# Mutating a minibinder against a GNAT family acetyltransferase

Our target was a GNAT family acetyltransferase from *Paucilactobacillus hokkaidonensis*.

Target sequence: MEIRKVNLKTDLSDISLVYAKSWKHAYARIIPAQYLNELVGDKWISILSKSDREMLVLDNEGQSVGVVTFGVARDSEYSSEGELMSIYLLPEYIHKGYGTKLLKKAEIRLVELGYATIYLWVLAANNSGRNFYKQQGFHVAGNQREIEIGGSNLTEIRYIKNL

Starting binder: QKKPYTSEKLSKSILKSSDEDDSAFLEVVRAVRAGEPFDEEALKLIAKLFHLYNEDITYFLLDKMPPEQREAAEKYLASV

Folding the sequences together gives this model.
């Protein structure tokens, strides 16, 4: 097991599958089942291949089984902060400390990029994710927003951490 | 009243696995930004820890330290 930079030529299929399987598992009681059941494994390849974001992958014997995505804030009002966009693991790799390891490597990289403060958006209904970020030293910032996924209107909460 | 960031706290982090080096590094970043003083042994350990990470971040952290601690840290970095 090692954490390394993404290889955009070879990893994108594995990473897109990590996204799809993680969504189906983590959001099973939050996002409509019809939407989740229709997710295809290659859904994210195009977006990830053209992203101006950075990715670190958890590599198990040549397979990318986890990913952390981060970089320049996508929200213009928080442009002085770095954004943690997602952490996903294949379901069989959760609850083993790998999410913490991925996050710490991303935080080091964000410090290297010059950020003193980082933020994320987490679904209000994702109690597991919110607990994880609290344990990692993130705090609720007070901002909320609405997003639509699969025809459902969902609330996201902004969390912030000083590095 | 802030307690100094101690060499004991840093040593425990460095003696663990490579994942613990990242934890120790992030804690040093936090302590530097918070203006926490370091004892002499912590400064020596910080200098060794910085060799695991790029020099741009080393320079960033040194610039944030109080002048007396910056001078001591720079001395130890030069001796490694």
């Amino acid at each position: 097991m090692e954490i390394r930079k993404v290889n955009l030529k070879t990893d994108l299929s594995d990473i897109s599958l990590v996204y799809a399987k993680s969504w189906k598992h983590a959001y099973a009681r939050i996002i409509p089942a019809q939407y989740l059941n229709e997710l295809v494994g290659d859904k994210w390849i195009s977006i990830l291949s053209k992203s101006d974001r950075e990715m670190l992958v958890l590599d198990n014997e040549g397979q990318s089984v986890g990913v952390v995505t981060f970089g320049v804030a996508r929200d213009s009002e928080y442009s002085s902060e770095g954004e943690l966009m997602s952490i996903y693991l294949l379901p069989e790799y959760i609850h083993k400390g790998y999410g913490t390891k991925l996050l710490k490597k991303a935080e080091i990289r964000l410090v290297e990029l010059g950020y003193a403060t980082i933020y994320l958006w987490v679904l209000a209904a994702n109690n597991s994710g919110r607990n994880f970020y609290k344990q990692q030293g993130f705090h609720v910032a007070g901002n909320q927003r609405e997003i639509e996924i699969g025809g459902s209107n969902l609330t996201e909460i902004r969390y912030i951490k000083n590095l | 009243q802030k307690k100094p960031y101690t060499s004991e706290k840093l040593s425990k982090s460095i003696l663990k696995s490579s994942d613990e080096d990242d934890s120790a590094f992030l804690e040093v970043v936090r302590a530097v930004r918070a203006g926490e003083p370091f004892d002499e042994e912590a400064l020596k350990l910080i200098a060794k820890l910085f060799h695991l990470y790029n020099e741009d971040i080393t320079y960033f952290l040194l610039d944030k330290m109080p002048p007396e601690q910056r001078e001591a840290a720079e001395k130890y970095l030069a001796s490694v």

Every structure and every effect I describe came from computational prediction, not from measurement.

## Step 1: L26I

Let's begin with L26I, in the binder's second helix, where leucine rested against the target's K104, E107 and I108. Here was the call: predicted binding was sharply down, so the starting design stayed.

The variant could not be placed on the target with confidence, leaving no new contacts to read. Isoleucine branches closer to the backbone than leucine, and that shape may have suited neither the helix nor the surface opposite.

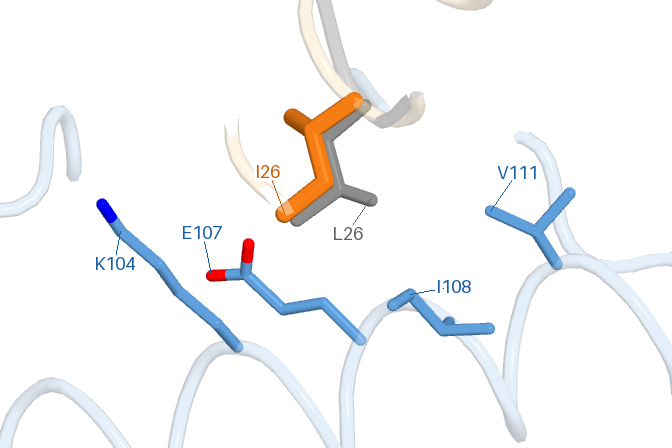
L26I laid onto the earlier pose, with the old side chain gray, the new one orange, and target residues K104, E107, I108 and V111 blue. Here and below, any dashes link polar atoms that lie close in one sampled model; the description keeps to bonds found in a majority of the models.

## Step 2: R33W

Farther along that helix, R33 hydrogen-bonded to the target's backbone at Y115 and L163 and lay against A116 and L163. Introduced into the binder, R33W gave a predicted affinity that was badly compromised, and it was dropped.

Again, no reliable placement emerged. Tryptophan offers bulk, but it probably could not replace arginine's flexible reach and several hydrogen-bond donors.

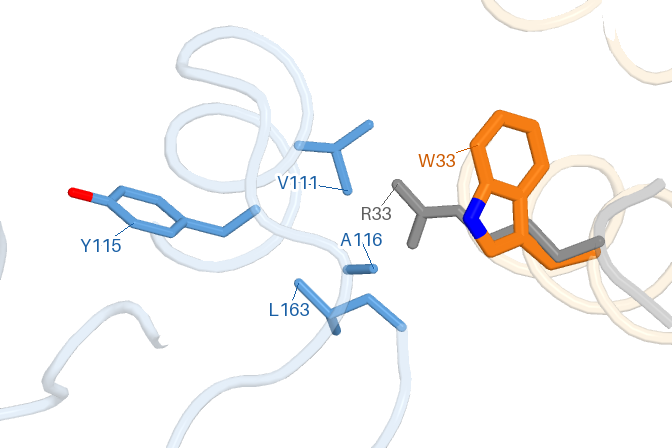
R33W laid onto the earlier pose, with target residues V111, Y115, A116 and L163.

## Step 3: K9G

K9G removed a side chain in the binder's first helix that had no lasting contact with the target. So here was the deal with this variant: it was predicted to bind better, and it became the best design so far.

The glycine only grazed the target's E112, but the whole binder shifted. Its I14 gained a backbone hydrogen bond to target K105 and contact with I108, its L15 met target I3, and its I57 left E112. The benefit probably came from this repositioning.

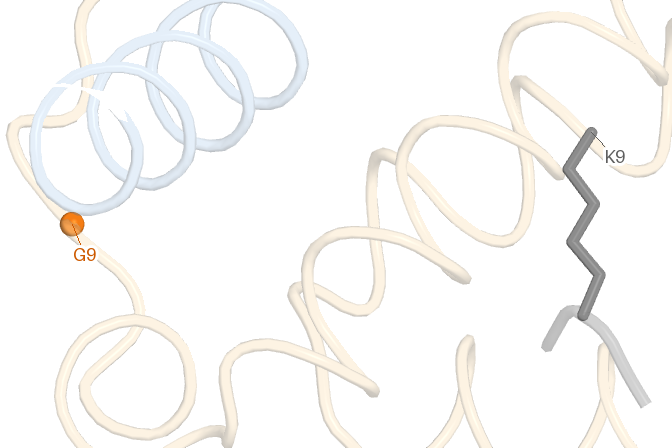
K9G, with the old binder laid onto the new pose.

## Step 4: I14A, V29A and E36L

Three binder mutations came together here. Besides its backbone bond, I14 leaned on the target's K105, I108 and E112. V29, in the second helix, touched target V111, while E36, in a loop, had no regular partner on the target. As for this trio, it was modelled to bind much like the best design so far and was not kept.

A14 retained only the backbone bond, and A29 scarcely reached V111. Binder L10 picked up target L56 and K105, and binder R30 met L163, while binder D19 and L26 eased away from K101 and K104, respectively. Gains may have offset losses, but this step could not separate the mutations.

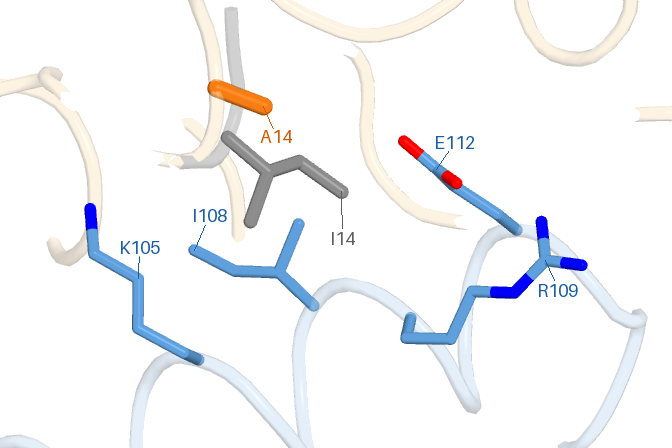
I14A, with target residues K105, I108, R109 and E112.

## Step 5: V29A

Next came V29A alone, shortening the side chain that sat against target V111. The call this time: computed binding was down, and valine stayed.

Alanine hardly reached V111, and binder L26 lost target K104. A new salt bridge from binder K16 to target E2 and contact between binder R30 and target L163 apparently did not compensate. In this version of the binder, valine's extra nonpolar surface seemed useful.

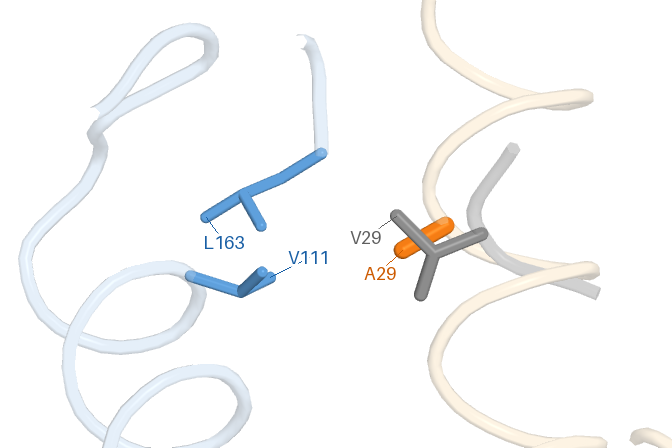
V29A, with target residues V111 and L163.

## Step 6: A42I, L52G and D63S

These mutations fell in the binder's third helix, a loop and the fourth helix, respectively, and none of the old residues consistently touched the target. Introduced together, they gave an improved predicted affinity, and all three were carried forward.

The new residues made no lasting target contact either. Elsewhere, binder S11 gained a hydrogen bond to target E112, binder F60 settled against that same glutamate, and binder D19 switched its salt bridge from target K101 to K104. Perhaps the helices sat differently, but we cannot credit any single mutation.

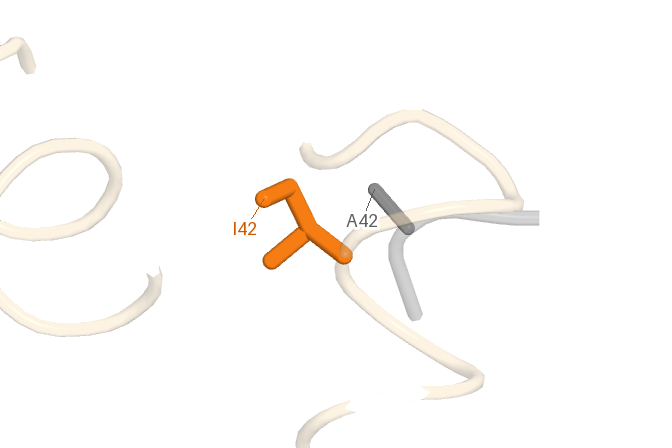
A42I, with the old binder laid onto the new pose.

## Step 7: V29A

V29A returned on this updated binder, where valine still touched target V111. Here was the deal: the variant was expected to bind about the same, and it was not adopted.

Alanine again only brushed V111. Binder D19 swung back from target K104 to K101, binder L26 lost K104, and binder R33 lost its bond to target Y115. Set beside step 5, this suggested that valine's value depended on the rest of the design.

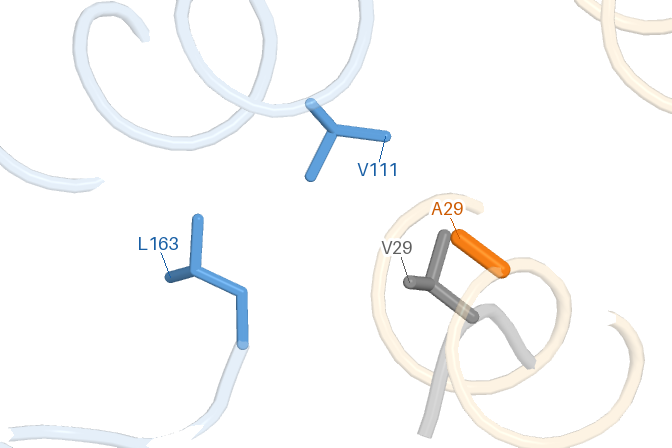
V29A, with target residues V111 and L163.

## Step 8: E36L

Now E36L came alone, replacing a charged loop residue that had no steady hold on the target. On this binder, it was predicted to give tighter binding, and it was kept.

Leucine did not engage the target either, and binder Y5 and S11 lost hydrogen bonds to target E112. The contacts did not explain the gain; an effect on the binder's own loop was one possibility.

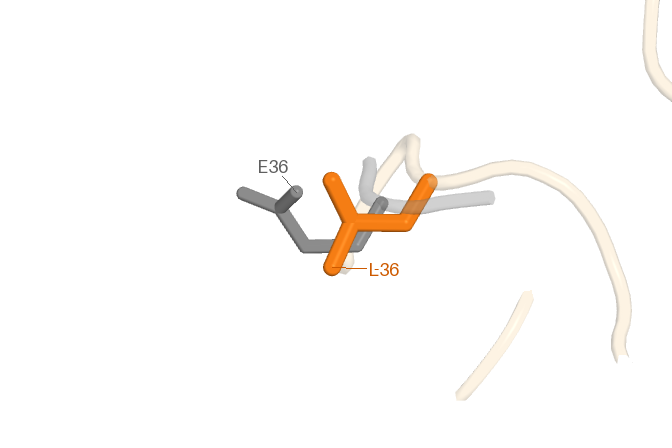
A close-up of E36L on the binder.

## Step 9: S17D

S17D altered the loop between the binder's first two helices, where serine held target K105 through both backbone and side-chain hydrogen bonds. Here was the call: predicted binding was far down, so serine remained.

You might expect aspartate to welcome a lysine, but only the backbone bond survived, and no salt bridge formed. Binder S11 gained hydrogen bonds to target R109 and E112 without rescuing the result. Serine's small hydroxyl probably had a geometry that the carboxylate could not match.

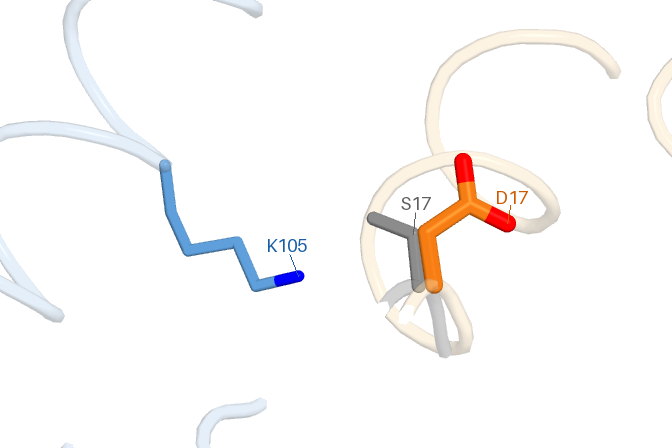
S17D, with target residue K105.

## Step 10: P37K

P37 was a binder loop residue with no persistent target contact. Once introduced, P37K gave a computed affinity that was severely compromised, and it was discarded.

Lysine found no partner on the target, but the binder moved. Its L10 lost target E112, and its I14 lost I108 and the backbone bond to K105. In exchange, its R30 reached target L163 and its I57 reached V111 and E112. Proline's rigidity may have helped hold the helices in a favorable arrangement.

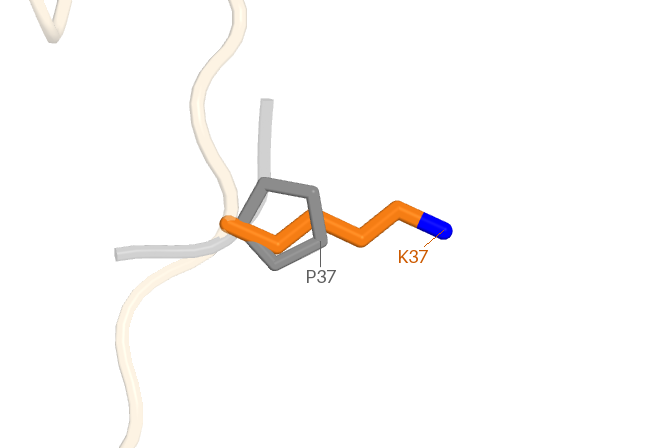
A close-up of P37K on the binder.

## Step 11: Y53K

The binder's loop residue Y53 had touched target I108 in the starting design, but by now it made no regular contact. So here was the deal with Y53K: it was predicted to bind worse, and tyrosine stayed.

Lysine also stayed off the target, so the contacts offered no explanation. The aromatic ring might have supported the binder's own fold.

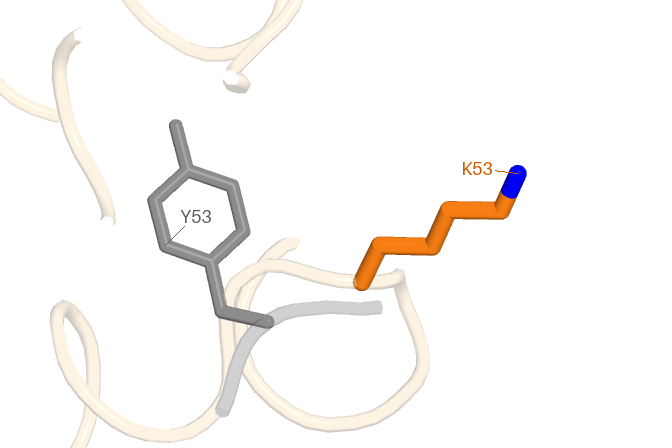
A close-up of Y53K on the binder.

## Step 12: D22F

Back in the binder's second helix, D22 formed a salt bridge with target K105 and nestled against K104, K105 and I108. As for D22F, it was modelled to bind far more loosely and was rejected.

Phenylalanine lay against target K104, E107 and I108 in a shifted pose. The salt bridge vanished, as did the backbone bonds from binder I14 and S17 to K105. Binder L15 traded target L56 for K101, and new contacts formed at target N162 and L163. The likely cost was dismantling the polar network around K105.

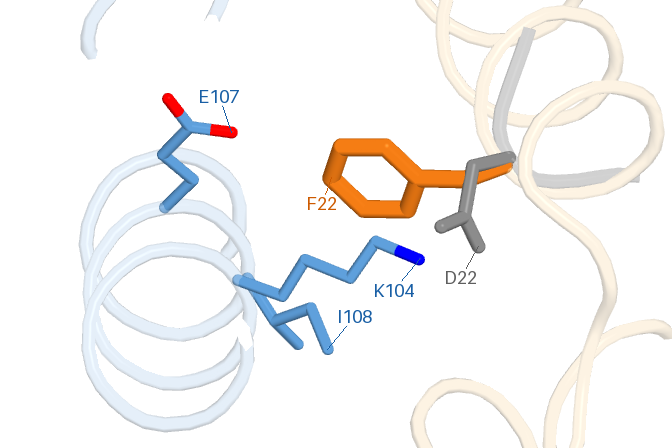
D22F, with the old binder laid onto the new pose and target residues K104, E107 and I108.

## Step 13: S7L

S7L enlarged a residue in the binder's first helix that only skimmed target E112. The call here: predicted binding was steeply down, and serine was retained.

Leucine actually made fuller contact with E112, so contact alone did not explain the result. Perhaps it crowded the charged end of the glutamate while offering no hydrogen bond.

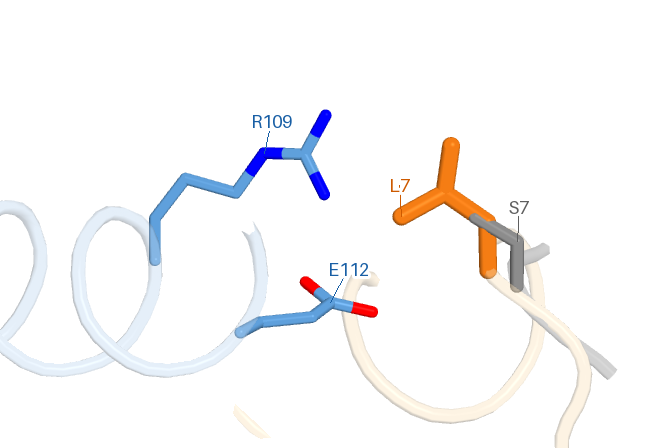
S7L, with target residues R109 and E112.

## Step 14: L10F

One helical turn along, binder L10 rested on target E112. Introduced there, L10F gave an improved predicted affinity, and this became the best design so far.

Phenylalanine kept E112 and also reached target I108. Binder Y5 gained contact with E112, binder S7 hydrogen-bonded to it, and binder R30 bonded to the backbone of target N162. The broad ring probably covered I108 and the nonpolar stem of E112 better than leucine could.

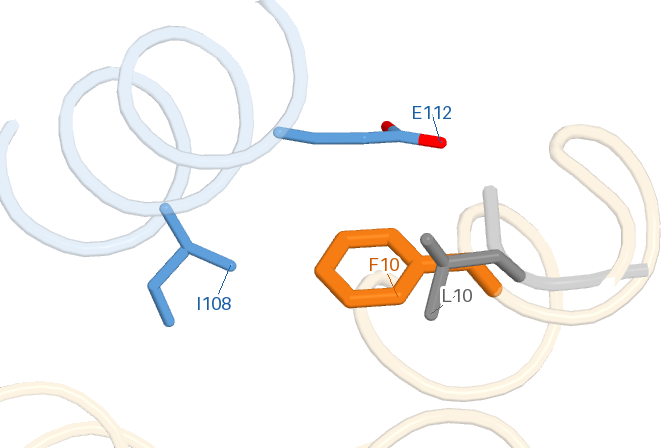
L10F, with target residues I108 and E112.

## Step 15: R70K

R70, in the binder's fifth helix, had no sustained contact with the target. Here was the deal with R70K: it was expected to bind about as well as before, and arginine stayed.

Lysine likewise found no target partner, although binder L26 slipped off target K104. Keeping the same charge outside the interface plausibly changed little.

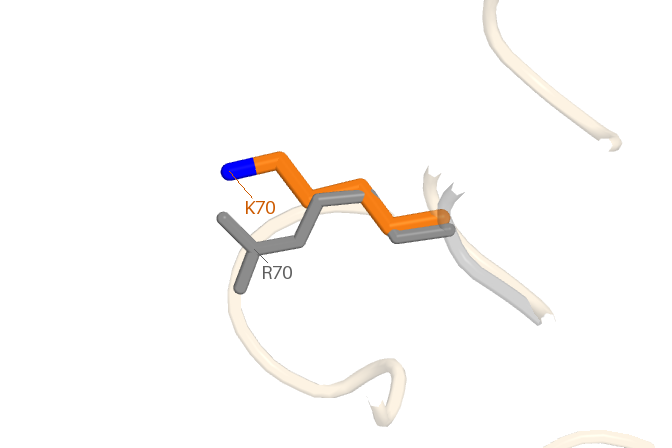
A close-up of R70K on the binder.

## Step 16: F10K

F10K replaced the binder's ring that spanned target I108 and E112. As for this mutation, the prediction was much looser binding, so phenylalanine stayed.

Lysine made no lasting target contact, despite the chance to pair with E112, and binder Y5 and S7 lost that glutamate too. Together, leucine, phenylalanine and lysine suggested that this position rewarded nonpolar surface more than opposite charge.

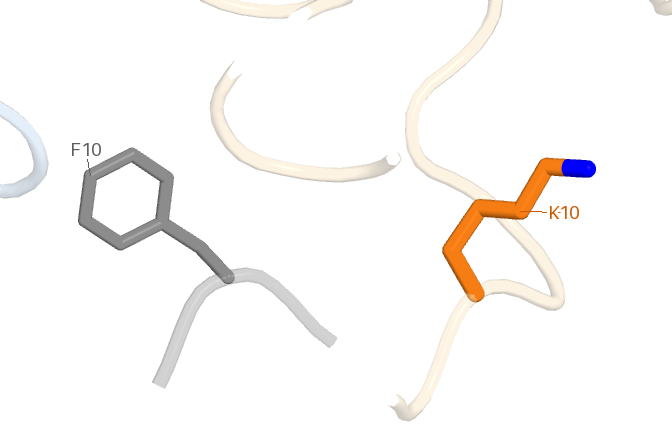
F10K, with the old binder laid onto the new pose.

## The design with K9G, L10F, E36L, A42I, L52G and D63S

The overall best was the design from step 14. It had a confidently modelled interface and was predicted to bind far better than the start.

Final sequence: QKKPYTSEGFSKSILKSSDEDDSAFLEVVRAVRAGLPFDEEILKLIAKLFHGYNEDITYFLLSKMPPEQREAAEKYLASV

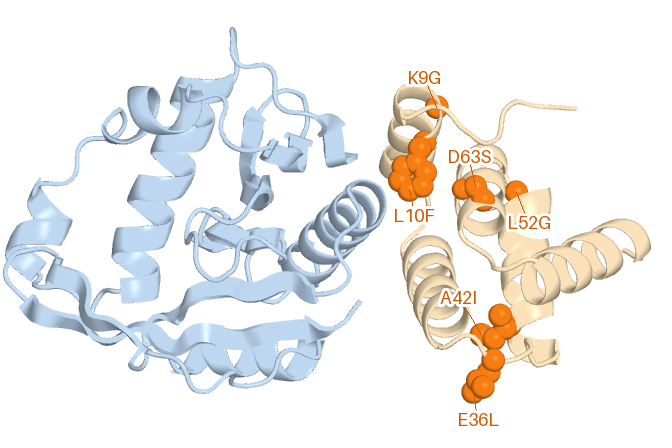
The whole final complex, with the target pale blue, the binder pale orange, and side chains that differ from the start as orange spheres.

So what did this target want? The predictions favored nonpolar side chains over its I108 and V111, supplied by binder F10, I14, F25, L26, V29 and F60, with L15 covering the target's I3, R4 and L56. In the binder, an aromatic ring did best at position 10, leucine far outdid isoleucine at 26, and valine was safer than alanine at 29.

Around that patch, they favored well-placed polar groups: a small hydroxyl at binder 17 and a carboxylate at 22 for target K105, and serine at 7 beside target E112. Binder D19 and S23 met target K104, though neither was mutated. Arginine at binder 33 bonded to the target's backbone at Y115 and L163, as binder R30 did at N162.

Away from the main contacts, the predictions favored the binder's G9, L36, P37 and Y53, and the group of I42, G52 and S63. Above all, they argued against swapping the polar side chains at binder 7, 22 or 33 for bulky hydrophobic ones, and against adding a charge at 10 or 17 simply because the opposite charge lay nearby.